Reading a nanobody interface on ribosomal protein uL24

The surface this nanobody covers on uL24, a protein of the bacterial large ribosomal subunit, is a patch of strands and neighbouring loops. Positively charged arginines and lysine lie there among greasy leucine, valine and methionine side chains.

Target sequence: MPRHIRKGDNVIVRTGKDKGRTGEVLRVLTDKQDPGAERVVVKGVNVRVKHIKPSQANPQGGTVSLEMPIHISNVSPVDNAGKATRVRYETKDDGSKIRVAATTGEQIGPELKKAK

Starting nanobody: QVQLQESGGGLVQPGGSLRLSCAASGFTFDFLYDYWVRQAPEKGLEWVSTIDVYDGTTYYKDSVKGRFTVSRDNAKNTLYLQMNSLKPEDAAQYYCAKISYYIPPPLLGLPVFDYRGQGTQVTVSS

Predicted structure:
Amino acid sequence: MPRHIRKGDNVIVRTGKDKGRTGEVLRVLTDKQDPGAERVVVKGVNVRVKHIKPSQANPQGGTVSLEMPIHISNVSPVDNAGKATRVRYETKDDGSKIRVAATTGEQIGPELKKAK
Amino acid sequence: QVQLQESGGGLVQPGGSLRLSCAASGFTFDFLYDYWVRQAPEKGLEWVSTIDVYDGTTYYKDSVKGRFTVSRDNAKNTLYLQMNSLKPEDAAQYYCAKISYYIPPPLLGLPVFDYRGQGTQVTVSS
Repeated sequence: MPRHIRKGDNVIVRTGKDKGRTGEVLRVLTDKQDPGAERVVVKGVNVRVKHIKPSQANPQGGTVSLEMPIHISNVSPVDNAGKATRVRYETKDDGSKIRVAATTGEQIGPELKKAK
Repeated sequence: QVQLQESGGGLVQPGGSLRLSCAASGFTFDFLYDYWVRQAPEKGLEWVSTIDVYDGTTYYKDSVKGRFTVSRDNAKNTLYLQMNSLKPEDAAQYYCAKISYYIPPPLLGLPVFDYRGQGTQVTVSS
């Protein structure tokens, strides 16, 4: 079964220096050789400042803030009120599946394609 | 901690081929991108190629597209650069490098690296 966190989801950080910070998942990192090593990149979380040289593709250059990955167990999905929640799956009238926040019953993210 | 060791350089005639290797040793698999960069005498560091460690997507400097192929052997924690159709302008010290932070694809290029090896020399005879 897929993990309950997808690119685009909002999550809250559960541990570490960024505990309590929320942000959008920019990327989910999976390692087929080590499924327990899944990590996520979350906007504004685990940020390091880097210097990038100017180029034609990025003429601004200069200092940028870039997110480093964190382990997926360090984050939880949030409901529309920004509170940590668990994700449940529900089937709509047309047979499509959605994810809902256990705390509110409201849909999280877009409809899913049918699994299996 | 992490050590990077490049090998496989040498002297080659124009049109020839070389396969560079970069063996990584040490603790942790925190890295997101592996890079090949090069430096010719009296020139700055130049980006050559990048591979995304997780999804395998490859990126190349335009002048090497079609001639160079970057790859990884995850079981050996080794990065490779297959260089075909070598030209005199490819002569340089080649370095592998690693970074552990996310870079949106439009910003890929020559970032500040977390680690870089000692390099291996590629010489192309005229």

Every structure and effect here is computed rather than measured, with outcomes resting on how a prediction model rates the interface. Each variant is compared with the reference, the best design so far. Numbering is sequential along each chain, not an antibody scheme, and residues belong to the nanobody unless marked as the target's.

Problem: What do D52->E and D55->N do together in CDR2?

Solution: They are predicted to weaken binding. Both aspartates form salt bridges with target R27, and the variant cannot be placed reliably. Lengthening one acid and neutralizing the other may upset that pairing.

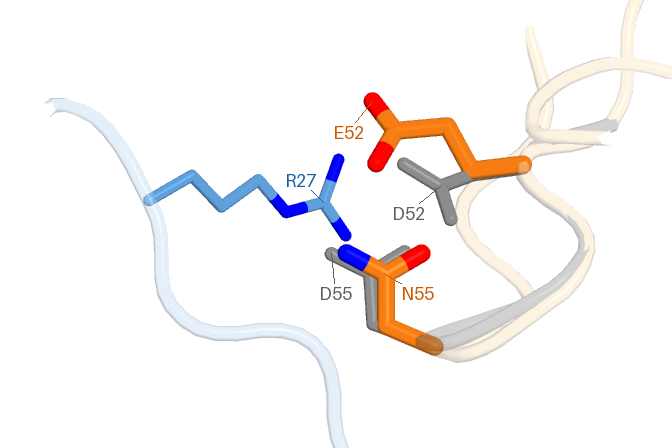
D52->E and D55->N overlaid on the reference pose near target R27, with old side chains gray, new ones orange and target residues blue. Only one of the repeated predictions is pictured each time, with dashes for its possible hydrogen bonds; the text counts only contacts that most of the models share.

Problem: How do P106->L and L107->N fare in CDR3?

Solution: Predicted binding is about the same, and the reference stays. Neither position holds a steady contact with the target before or after, which may explain the tolerance.

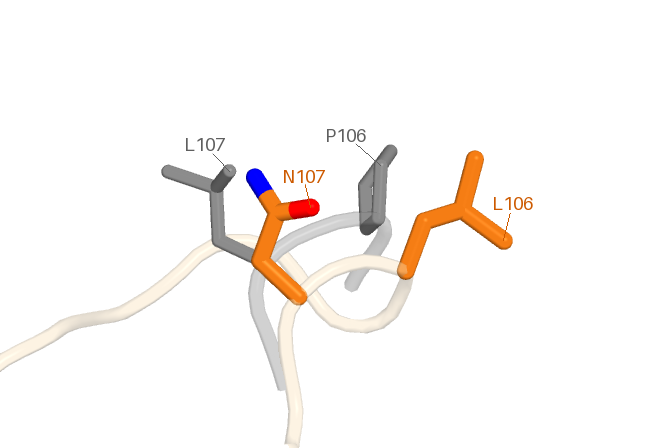
P106->L and L107->N, with the old binder laid onto the new pose and no target residue near enough to draw.

Problem: What happens with Y101->L, a smaller side chain in CDR3?

Solution: This variant underperforms in silico. The tyrosine rests against target K50, L66 and M68, while the leucine version yields no dependable pose to compare.

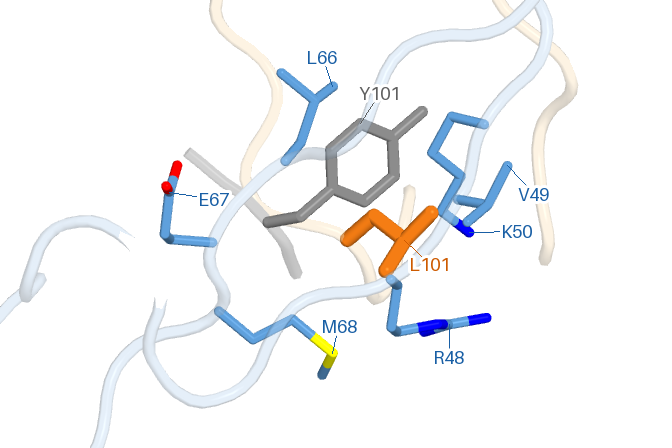
Y101->L on the reference pose, near target R48, K50, L66 and M68.

Problem: And a positive charge there, Y101->K?

Solution: Lysine is expected to reduce affinity. Its placement is uncertain, but a cation plausibly suits neither target K50 nor the hydrophobic target residues L66 and M68.

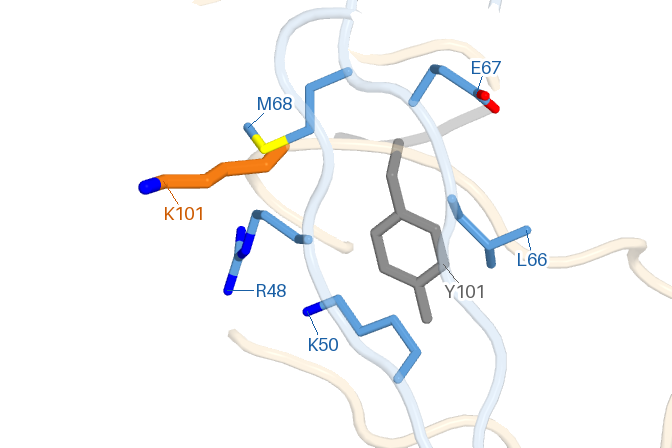
Y101->K on the reference pose, near target R48, K50, L66 and M68.

Problem: What follows from D30->H in CDR1 with Y102->D in CDR3?

Solution: Binding is predicted to weaken. In the reference, D30 forms a salt bridge with target R39, while Y102 lies against target L26, R27 and V41 and hydrogen bonds, backbone to backbone, with target E67. The variant has no trustworthy pose, and either substitution could be responsible.

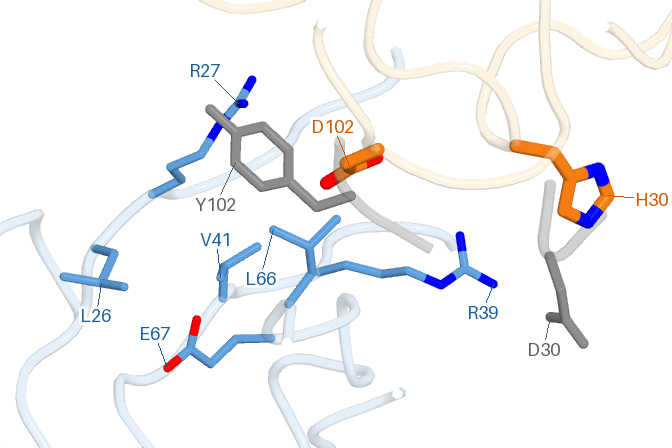
D30->H and Y102->D with target L26, R27, R39, V41 and E67.

Problem: How about Y101->F with Y102->V?

Solution: The pair underperforms in silico, with its position unresolved. Position 101 loses only a hydroxyl, whereas 102 loses the ring covering target L26, R27 and V41, though their effects cannot be separated.

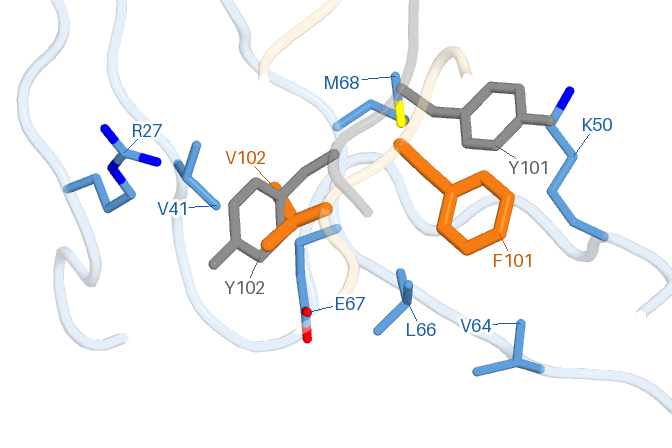
Y101->F and Y102->V with target R27, V41, K50, L66 and M68.

Problem: What if Y101->F comes with S100->R instead?

Solution: Affinity is expected to fall. S100 only grazes target M68 and P69, and a long, positive arginine might crowd that spot. With no reliable pose and both residues changed, this remains a guess.

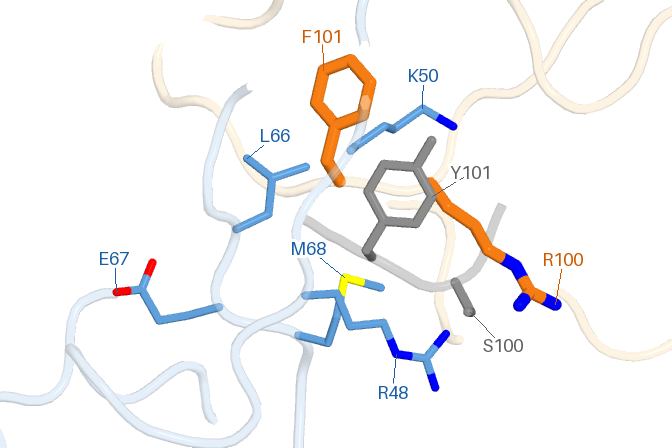
S100->R and Y101->F with target R48, K50, L66, E67 and M68.

Problem: What does a larger ring, Y101->W, do?

Solution: Tryptophan is predicted to weaken binding. It may be too bulky for the tyrosine's place on target K50, L66 and M68, although no firm pose confirms this.

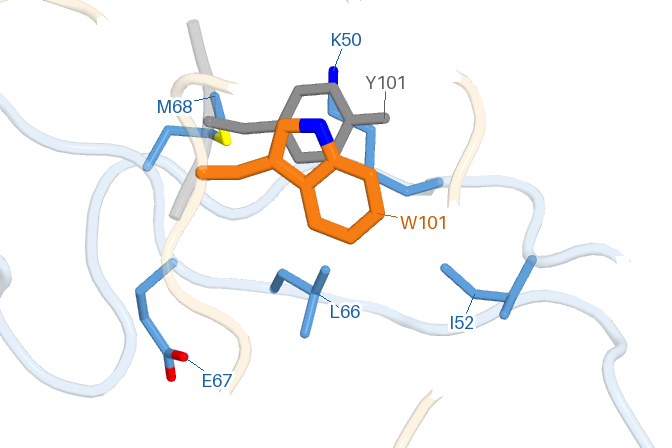
Y101->W with target K50, I52, L66, E67 and M68.

Problem: What is the effect of D114->Q, late in CDR3?

Solution: It is predicted to strengthen binding, and the variant becomes the reference. D114 forms a salt bridge with target K50, whereas glutamine keeps no lasting target contact. That loss does not explain the gain, but it shows that a modelled salt bridge can be dispensable.

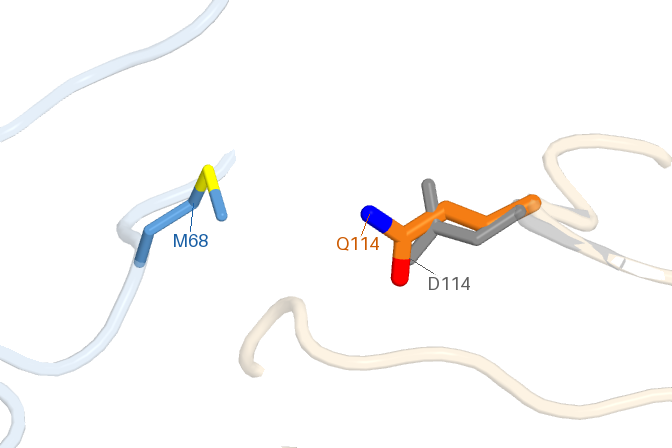
D114->Q near target M68, with the old binder laid onto the new pose.

Problem: On this background, how do Y101->L and L108->F perform?

Solution: Together they outperform the reference in silico, and both are carried forward. Y101 by now sits against target R48, K50, L66 and M68 and hydrogen bonds to that lysine. Leucine keeps the packing without the bond, and V112 loses contact with target I52. Position 108 has no stable target contact either way. Since Y101->L alone underperforms in the starting design, its effect may depend on Q114, F108 or both.

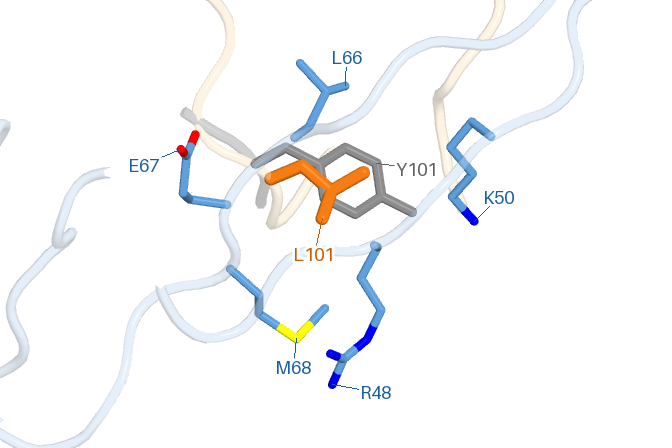
Y101->L with target R48, K50, L66, E67 and M68.

Problem: What comes of Y102->D combined with V112->Q?

Solution: They are expected to reduce affinity sharply, and no convincing pose remains. Y102 covers target L26, R27 and V41, and V112 leans on target K50 and L66. Polar replacements probably match these largely nonpolar contacts poorly.

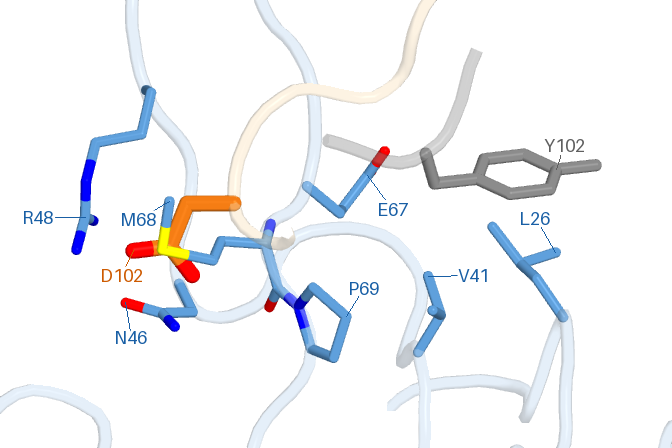
Y102->D on the reference pose, near target L26, V41, R48 and E67.

Problem: And D52->V with Y102->K?

Solution: This variant underperforms by a wide margin in silico and cannot be positioned with confidence. It removes both an acid paired with target R27 and a ring lying against that arginine, while adding a positive charge nearby. Any of these could contribute.

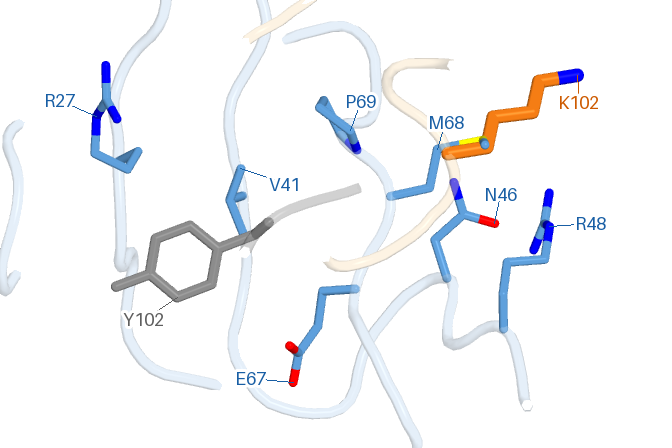
Y102->K on the reference pose, near target R27, V41, R48 and E67.

Problem: What does D52->I do alone?

Solution: It is predicted to weaken binding greatly, leaving the pose undetermined. Isoleucine cannot replace the salt bridge to target R27, so this single substitution suggests that the aspartate is an anchor.

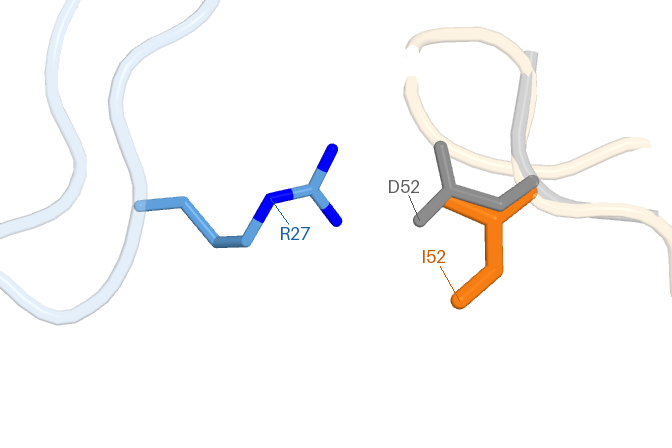
D52->I on the reference pose, beside target R27.

Problem: How does trimming CDR3 with I103->V turn out?

Solution: Valine is expected to enhance affinity and joins the reference. Both side chains merely brush target L66, so the contacts leave the gain unexplained.

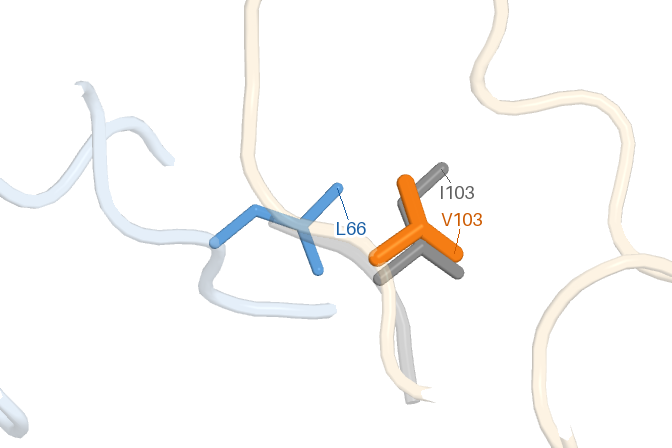
I103->V beside target L66.

Problem: What about V112->S, further along CDR3?

Solution: Predicted binding is much weaker, and the complex has no settled arrangement. Valine presses against target L66, a hydrophobic contact that small, polar serine probably cannot sustain.

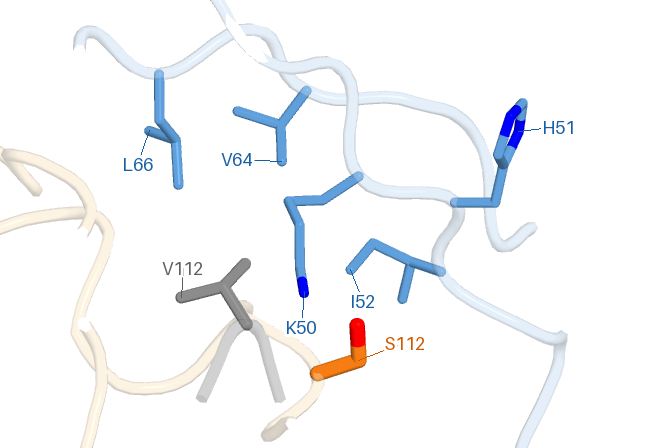
V112->S on the reference pose, near target K50, I52, V64 and L66.

Problem: What happens when a ring returns with L101->F?

Solution: Phenylalanine underperforms leucine in silico. It still meets target K50, L66 and M68 but loses target R48, which may matter in this background. D30 also ceases to sit near the like charge of target D31, apparently without making up the difference.

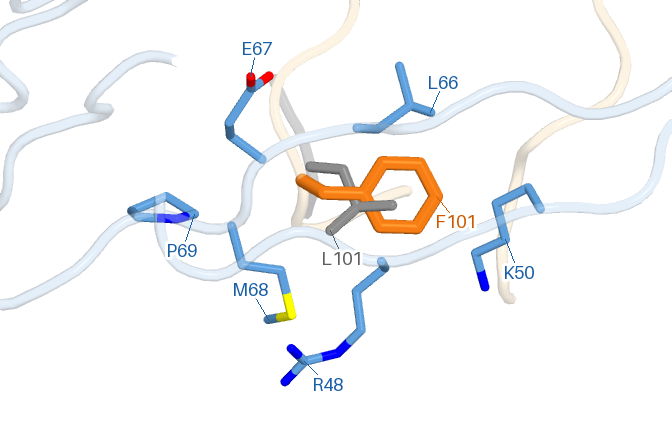
L101->F with target R48, K50, L66 and M68.

Problem: How does L110->T in CDR3 compare?

Solution: It is expected to reduce affinity. Leucine touches target N58, whereas threonine meets target I52, and P111 loses its own contact with that isoleucine. The shorter side chain may seat this stretch of loop less well.

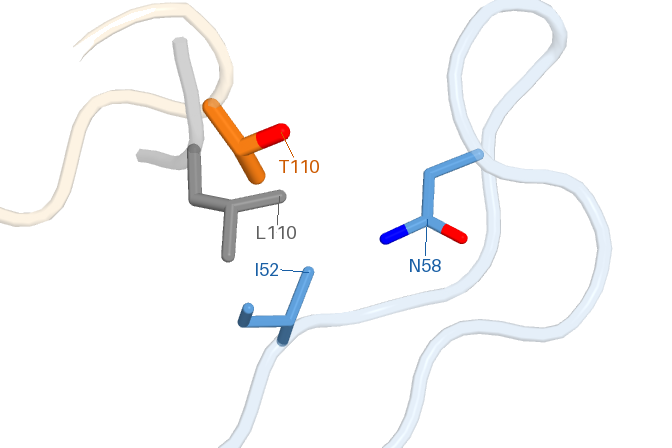
L110->T with target I52 and N58.

Problem: What does Y54->R do in CDR2?

Solution: Arginine is predicted to weaken binding severely. The tyrosine lies on target L29 and T30 and hydrogen bonds to target R39. The variant has no credible pose, but repulsion from target R27 and R39 is a plausible cause, along with losing the ring.

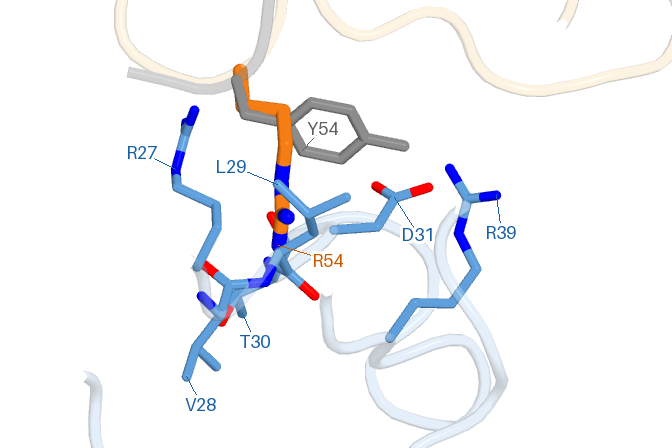
Y54->R on the reference pose, near target R27, L29, T30 and R39.

The best design of the series carries Y101->L, I103->V, L108->F and D114->Q. It far outperforms the start in silico, and its predicted interface is moderately confident.

Final nanobody: QVQLQESGGGLVQPGGSLRLSCAASGFTFDFLYDYWVRQAPEKGLEWVSTIDVYDGTTYYKDSVKGRFTVSRDNAKNTLYLQMNSLKPEDAAQYYCAKISLYVPPPLFGLPVFQYRGQGTQVTVSS

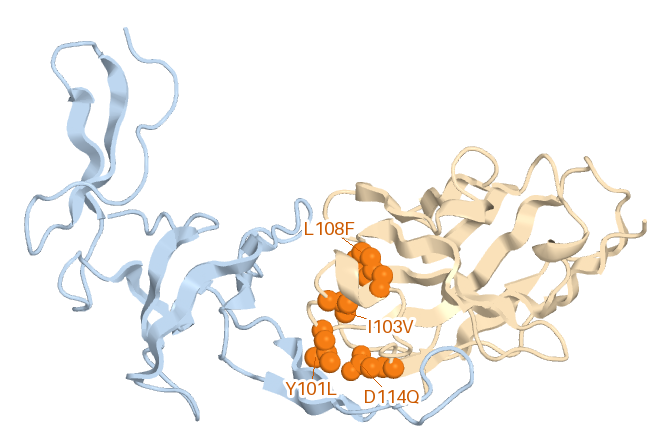
The whole final complex, with the target pale blue, the binder pale orange and side chains that differ from the start as orange spheres.

Against this target, the predictions favor an acidic CDR2 beside a hydrophobic CDR3. D52 and D55 pair with target R27, with the clearest evidence for D52, and Y54 supplies a ring for target L29 and T30 and a hydrogen bond to target R39. L32 also rests on target L29, though it is untested.

In CDR3, they favor Y102 over target L26 and V41, with its backbone bonded to target E67, although it is only ever changed alongside another residue. Leucine at 101 suits target R48, K50, L66 and M68 in the company of F108 and Q114. Nonpolar L110, P111 and V112 extend the contact to target N58, I52 and L66, and valine is preferred to isoleucine at 103.

The predictions argue against positive charges at 54 or 101, tryptophan at 101, a hydrophobic residue at 52, and small polar residues at 110 or 112. Nor does every basic target residue need an acidic partner: at 114, neutral glutamine is favored over the aspartate that pairs with target K50.